# A minibinder for the Lcl C-terminal domain-containing protein of Tenderia

The binder covers a surface built from short β-strands and their flanking loops. An exposed strand edge offers backbone hydrogen bonds, aromatic and aliphatic side chains offer nonpolar contact, and an arginine supplies positive charge. The target is the Lcl C-terminal domain-containing protein from Tenderia, and the binder is a 68-residue miniprotein.

Target sequence: MLSVPAMAQTCDDDKVASAPTSRFKQGNGETVTDSKTGLTWLRCGLGMRWDGASCTGQTLTYDWHSAQRAIEELNRAKRGGRSDWRLPTAAELQSIVETQCFKPAINLDVFPYTPESGFWTDTEAAGFNPRAMIIHFIHGGEYVANKNQSWRVRPVAD

Starting binder: DEEEEELRLKLAEEMAAQLLRDNDEIVSVEAFRSGDVIYVIIRFIDRRIGRRFRDIFEFPVDFDFELQ

The two are predicted to dock like this:
Amino acid sequence: MLSVPAMAQTCDDDKVASAPTSRFKQGNGETVTDSKTGLTWLRCGLGMRWDGASCTGQTLTYDWHSAQRAIEELNRAKRGGRSDWRLPTAAELQSIVETQCFKPAINLDVFPYTPESGFWTDTEAAGFNPRAMIIHFIHGGEYVANKNQSWRVRPVAD
Amino acid sequence: DEEEEELRLKLAEEMAAQLLRDNDEIVSVEAFRSGDVIYVIIRFIDRRIGRRFRDIFEFPVDFDFELQ
Repeated sequence: MLSVPAMAQTCDDDKVASAPTSRFKQGNGETVTDSKTGLTWLRCGLGMRWDGASCTGQTLTYDWHSAQRAIEELNRAKRGGRSDWRLPTAAELQSIVETQCFKPAINLDVFPYTPESGFWTDTEAAGFNPRAMIIHFIHGGEYVANKNQSWRVRPVAD
Repeated sequence: DEEEEELRLKLAEEMAAQLLRDNDEIVSVEAFRSGDVIYVIIRFIDRRIGRRFRDIFEFPVDFDFELQ
């Protein structure tokens, strides 16, 4: 028997959405463009597949270096019609946190089936680079993880 | 039960502390469950930089801590 994904998101209707659906230009495939930042995001976390309407499958986890290599493969394959995918910075990934919600802290209409888990950034800890920041979407918090830990990837492009 | 869950959280704290590995100075280790996952937040000092950071670890609630 398949387990249902943890899609029991909680949102506070009394708060103003920080990443409302209207902020994202969507409707023509697996990418959205964020009108606030000008950034283009893959709607599915890496490992999932776009089926023409939503994300299917499950996200994969990568250590930080294999995440970078997976993005190189994404670019070679021209996923979403682009070849300029990259890891987001911590600030960029934080910009798509939905502060009205948690478990996960993201707009699931825009980013379907996003797990309440951590996602890599390209922001390295100051001074010594065996660590990079992640954003964890249980509540949208920032953490500093060793690059040999395994976390998920949401590619972004300019 | 509550005693079993408390034990599993403590085991998760111990496992996460071992996985940190860089001889960092641990400031606090706190575990909690949310759904089918146990999360462990470790606040630590990176001794090379002298700054405070936090890391997070995930374990499924049925993780076999005894086989580690």

All structures and changes in binding described here come from computation, not experiment. Every mutation is in the binder, and each mutant is made from and compared with the reference, the best design up to that point.

## The binder's strands and the target's Y143 and R131

I41T ranks far worse than the starting design. I41, on the binder's second strand, rests against the target's Y143, whereas the threonine mutant cannot be placed with confidence. Threonine keeps the β-branch but is smaller and polar, so the ring probably needs a more hydrophobic partner.

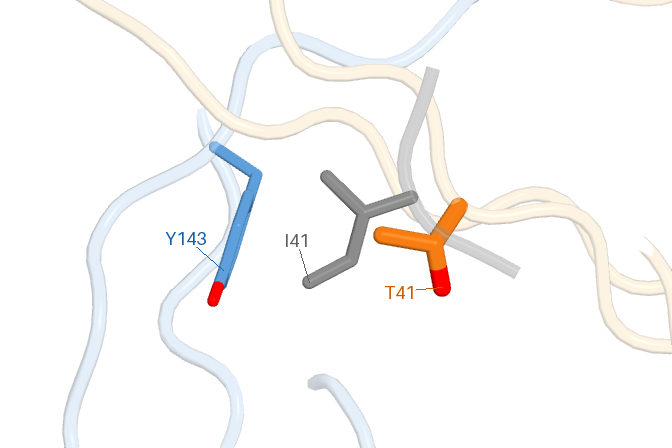
I41T beside the target's Y143, with the old side chain in gray, the new one in orange and target residues in blue. Only one of the repeated predictions is pictured each time, with dashes for its possible hydrogen bonds; the text counts only contacts that most of the models share.

For D46Y/D55F, predicted binding is greatly reduced, and no reliable complex emerges. In the reference, D46 forms a salt bridge with the target's R131, while D55 touches target A145 and hydrogen-bonds to Q149. Aromatic rings cannot reproduce this carboxylate chemistry, though either mutation could be responsible.

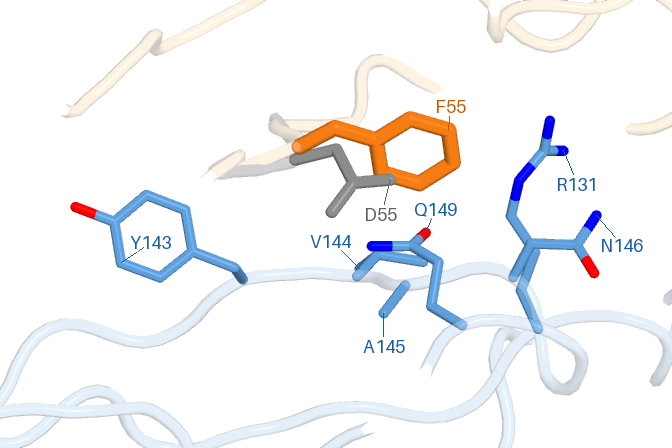
D55F laid onto the reference pose, near target R131, A145 and Q149.

I49P/R54K comes out far behind in the prediction, with its placement uncertain. I49, in a binder loop, contacts the target's F128. R54, on the third strand, lies against target Y143, hydrogen-bonds to the E142 backbone and pairs main chain to main chain with V144. Proline may distort the loop, or lysine may be a poor substitute for the guanidinium group.

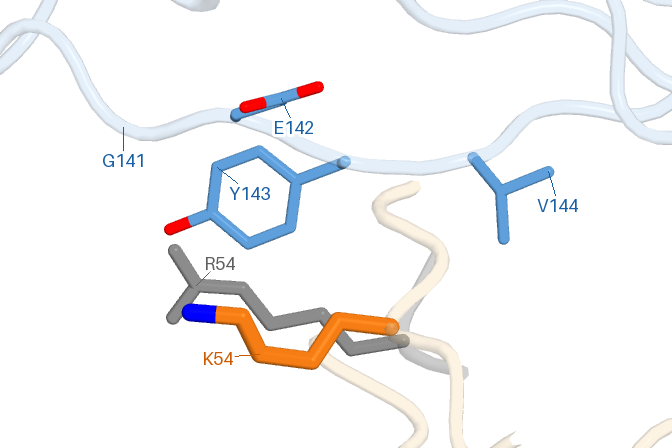
R54K beside target E142, Y143 and V144.

D24L/D55Q is predicted to weaken binding sharply and yields no dependable pose. Leucine cannot maintain the salt bridge from the binder's loop residue D24 to target R131. Glutamine could still hydrogen-bond to target Q149, as D55 does, but is longer and neutral. Losing negative charge is a plausible shared cause.

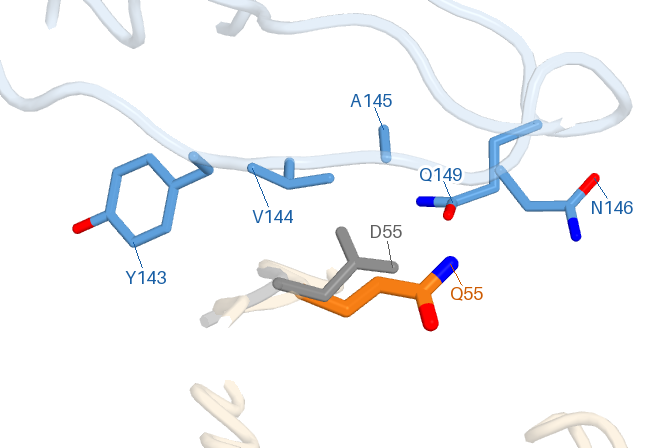
D55Q laid onto the reference pose, near target A145 and Q149.

Y39I/I41Y also ranks far worse, without a well-defined complex. Y39, on the second strand, covers target H136 and I138 and hydrogen-bonds to the E116 backbone. Isoleucine lacks the hydroxyl for that bond, and a tyrosine at 41 may crowd target Y143. The swap preserves composition, so the location of each side chain appears to matter.

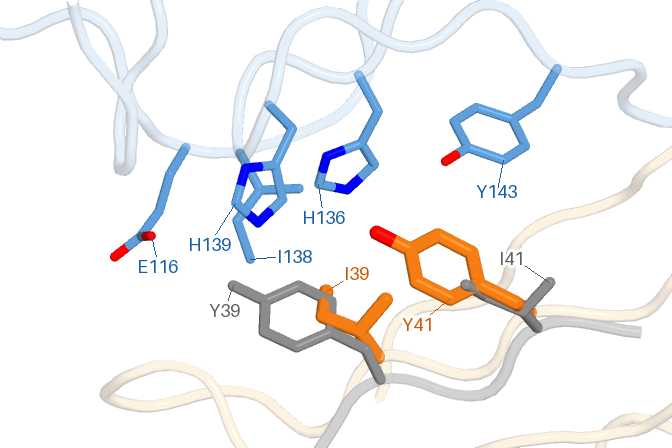
Y39I/I41Y with target E116, H136, I138 and Y143.

With D46N alone, predicted binding is again much reduced. The asparagine touches target F128 but loses the salt bridge to R131, and the bond from binder D55 to target Q149 disappears too. Since the amide is nearly the same size as the carboxylate, charge probably makes the difference.

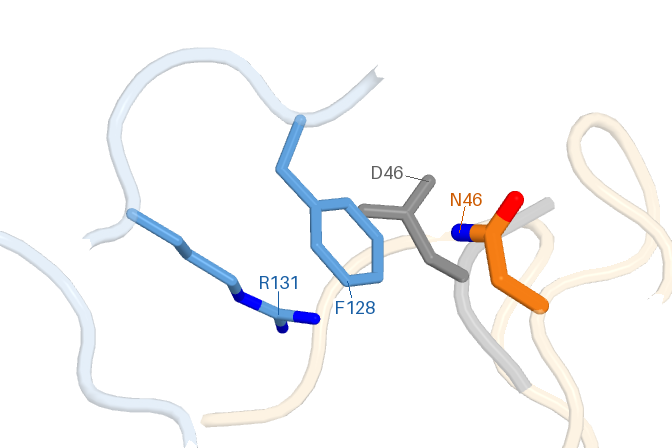
D46N near target F128 and R131.

## The patch around the target's H136 and W151

F32W/I56W falls far behind in the prediction and has no trustworthy placement. F32, on the first strand, meets target I138, while I56, on the third, nestles among H136, Y143 and W151. Both replacements are hydrophobic but larger, suggesting that at least one site lacks room for an indole.

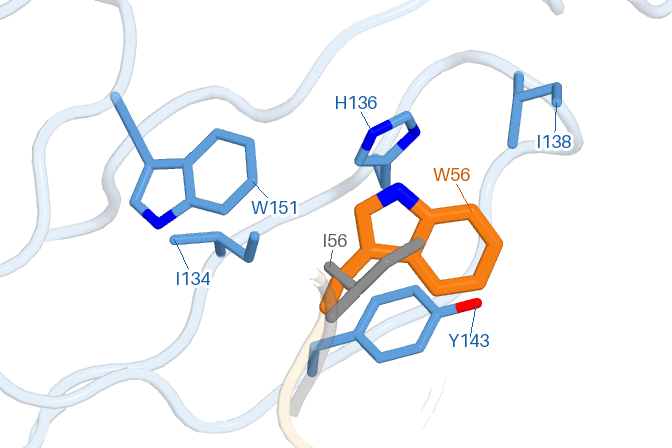
I56W laid onto the reference pose, among target H136, Y143 and W151.

E58Q is predicted to weaken binding greatly, leaving the pose unresolved. E58, on the third strand, hydrogen-bonds to target S117 and H136 and leans on W151. Glutamine has the same reach but is neutral and exchanges an accepting oxygen for a donor group. The site seems to favor a carboxylate.

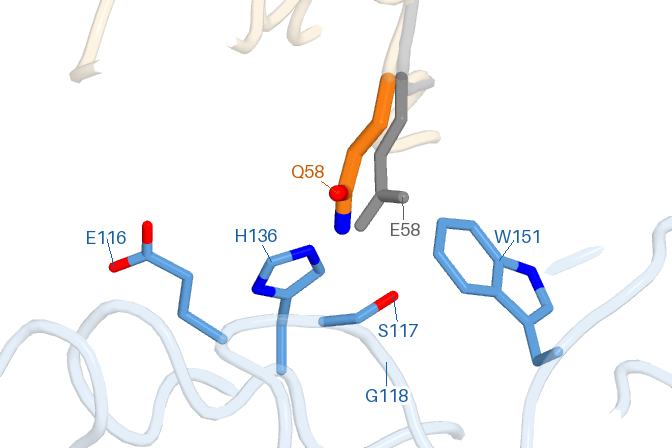
E58Q laid onto the reference pose, near target S117, H136 and W151.

## The target's strand edge and its surroundings

F44Y/R48Y ranks worse than the reference. On the second strand, Y44 keeps the phenylalanine's contact with target R131 and adds a hydrogen bond to it. Y48 touches target F128 as the loop arginine did, but binder I49 loses hold of that ring. The extra bond does not secure a net gain, and the contacts do not settle which mutation is costly.

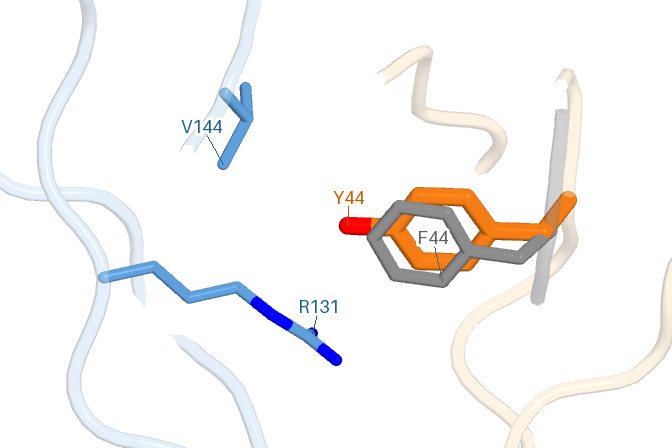
F44Y beside target R131 and V144.

Predicted binding drops steeply for F44Y/R54K, which cannot be positioned reliably. The mutations alter the binder's contacts with target R131 and with E142 to V144. Y44 allowed a defined complex in the preceding mutant, whereas both mutants containing K54 lack one. This casts suspicion on lysine without isolating its effect.

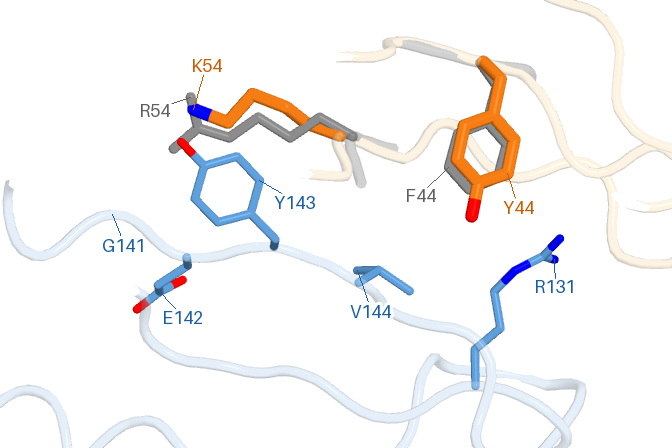
F44Y/R54K laid onto the reference pose, with target R131 and E142 to V144.

S34E/E58L ranks far worse and adopts a different pose. S34, on the first strand, hydrogen-bonds to target K103, but E34 finds no lasting partner despite its complementary charge. L58 leaves target S117, H136 and W151 for M7 and Y113, pairing its backbone with A6 and M7. The move is consistent with E58 helping to locate the binder, although S34 may contribute.

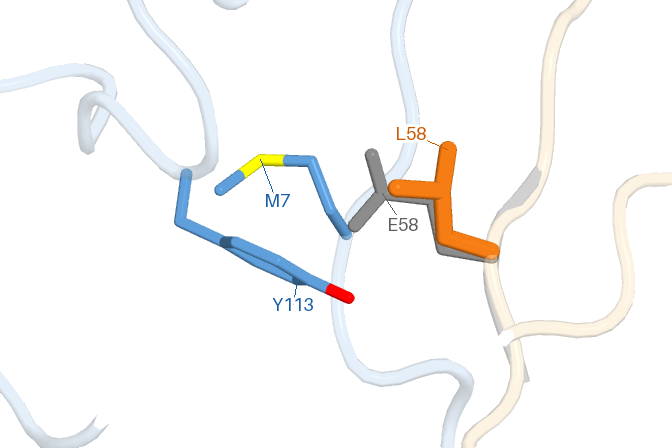
E58L near target M7 and Y113, with the old binder laid onto the new pose.

F53R comes out far behind, and the prediction settles on no clear complex. F53, on the third strand, lies over target A125 and V144. These small nonpolar side chains offer nothing to compensate a charge, and repulsion from the nearby target R131 may add to the cost.

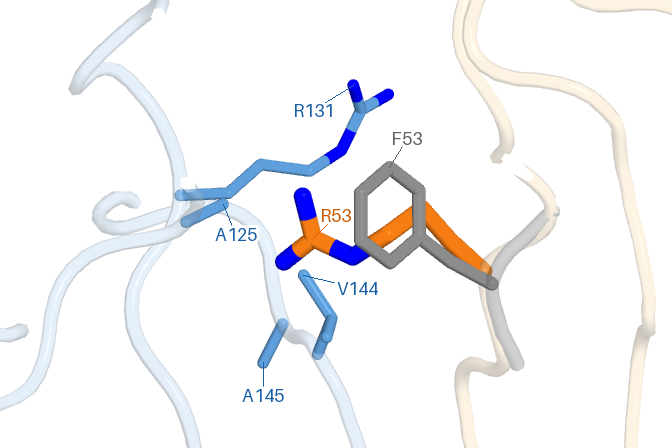
F53R laid onto the reference pose, near target A125, R131 and V144.

D22E/R54Y is predicted to weaken binding. Neither acid at binder loop position 22 makes a persistent target contact. Y54 retains the contact with target Y143 and the backbone pairing with V144, but loses the hydrogen bond to E142. That loss is the likelier explanation.

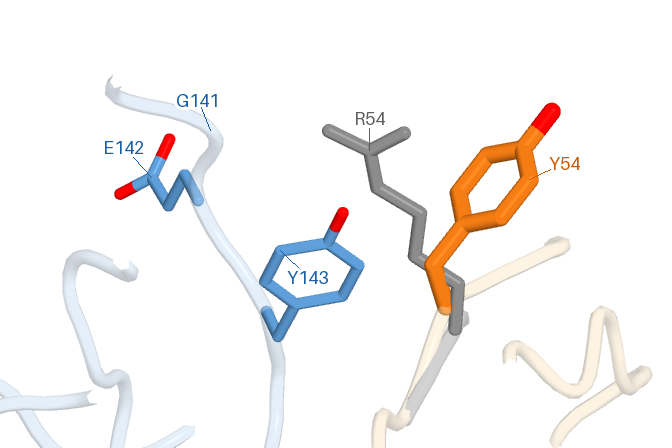
R54Y beside target E142 and Y143.

F53E/R54M ranks far worse, with no credible pose. Glutamate brings a charge to the position facing target A125 and V144, while methionine's side chain cannot donate a hydrogen bond to the E142 backbone. Since both charges have now fared poorly at 53, a nonpolar residue seems preferred there, though M54 may share the blame.

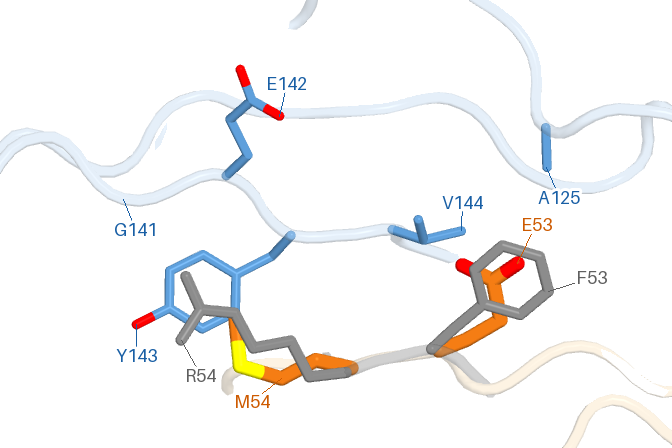
F53E/R54M laid onto the reference pose, with target A125 and E142 to V144.

With R51K/F53L, predicted binding is improved, and this mutant becomes the reference. Position 51, on the third strand, has no sustained target contact as either residue. L53 keeps hydrophobic contact with target V144 but gives up A125. In the adjoining binder loop, R48 gains target G127 while I49 leaves F128. A smaller side chain at 53 may let the loop settle differently, but neither mutation can be credited alone.

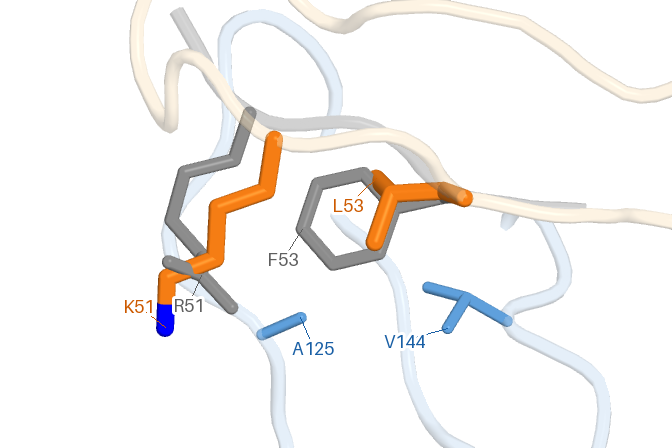
R51K/F53L with target A125 and V144.

## The target's R131 and the adjoining loop and strand

D46E/R54E ranks worse than this new reference. E46 keeps the aspartate's current contact with target G127 and its hydrogen bond to the F128 backbone, but loses the R131 salt bridge. E54 stays against target Y143 and paired with V144, yet no longer bonds to E142. Either loss could matter, and retaining the charge at 46 does not guarantee the bridge.

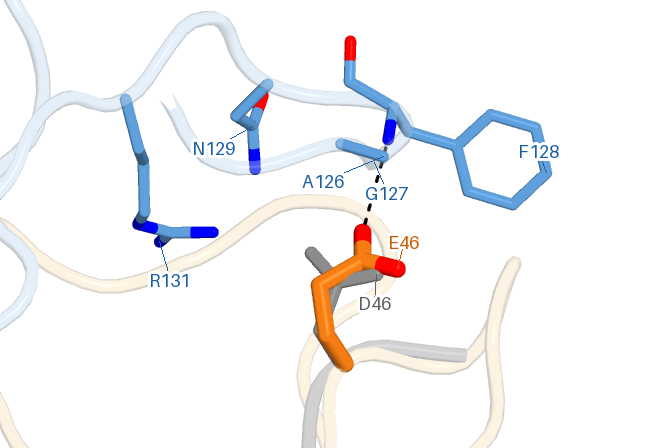
D46E beside target G127, F128 and R131.

L20M is predicted to strengthen binding and is carried forward into the reference. Both leucine and methionine at this binder loop position only graze target R131, so direct contact does not explain the gain. However, R131 exchanges its salt bridge with binder D46 for one with D55. The flexible methionine may permit a more favorable arrangement of these charges.

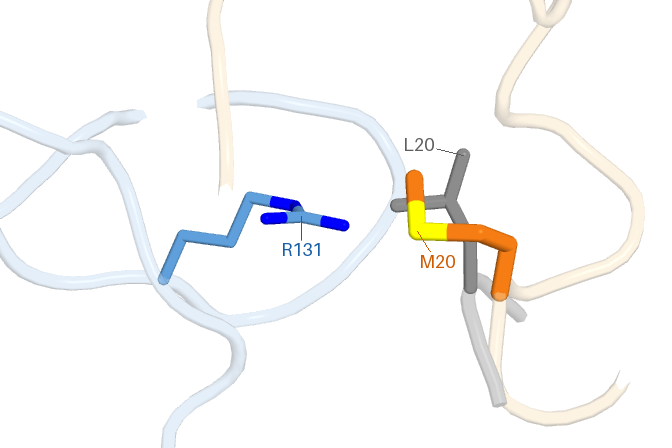
L20M near target R131.

R47G/L53Q comes out far behind in the prediction, its pose in doubt. The binder's R47 merely brushes target F128, but glycine could loosen its loop. Glutamine replaces the leucine against target V144 with a polar group, which fits the earlier pattern at 53 without proving it.

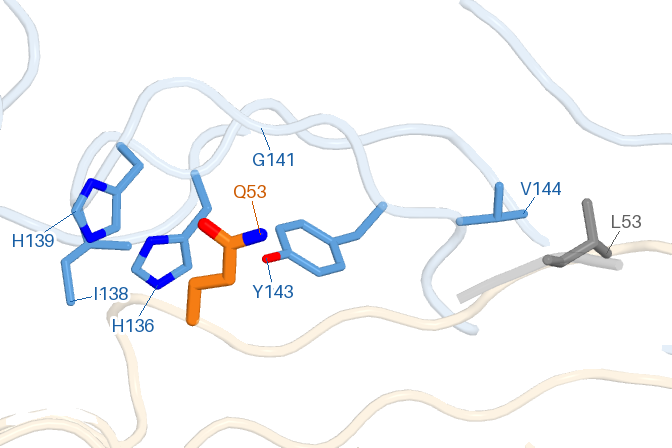
L53Q laid onto the reference pose, near target Y143 and V144.

For R54P/D55E, predicted binding is greatly reduced and the pose shifts. P54 still contacts target Y143 and makes a backbone bond with V144, but loses E142. E55 keeps the R131 salt bridge while trading target A145 and Q149 for V144. Binder Y39 gains a hydrogen bond to target H136 and contact with W151, but R21, N23 and D24 lose their contacts with target F128 and N129, and binder R52 approaches the like charge of R131. Proline's rigidity or glutamate's extra length may displace the strand.

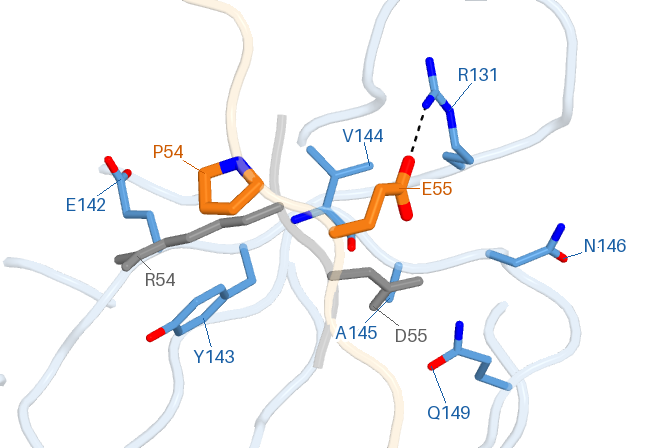
R54P/D55E with target R131, E142 to A145 and Q149.

## The whole interface

The best design carries L20M/R51K/F53L. It ranks far better than the starting binder, and its interface is predicted with confidence.

Final binder: DEEEEELRLKLAEEMAAQLMRDNDEIVSVEAFRSGDVIYVIIRFIDRRIGKRLRDIFEFPVDFDFELQ

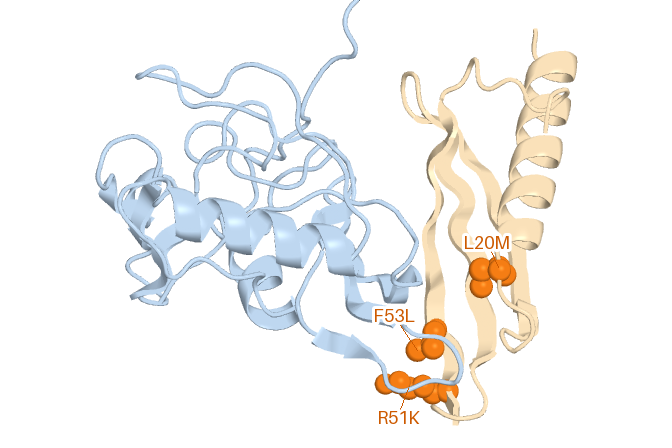
The final complex, with the target in pale blue, the binder in pale orange and the changed side chains as orange spheres.

The predictions favor a binder whose third strand pairs with the target's V144 backbone, with arginine at 54 reaching the E142 backbone. Around target Y143, H136 and I138, they favor fitted hydrophobic side chains: isoleucine at binder positions 41 and 56, phenylalanine at 32 and tyrosine at 39. Position 53 suits a nonpolar residue such as leucine against target V144. The single mutations give the clearest support to I41, D46, E58, methionine at 20 and a nonpolar 53, while the other preferences rest on paired changes.

The favored polar contacts rely on carboxylates. Binder E58 engages target S117 and H136, D24 and D55 pair with R131, and D46 holds the backbone of the target's loop at F128. The predictions argue against neutralizing these acids, putting polar groups at 41 or 53, enlarging the fitted hydrophobic residues, or introducing proline in or just before the pairing strand.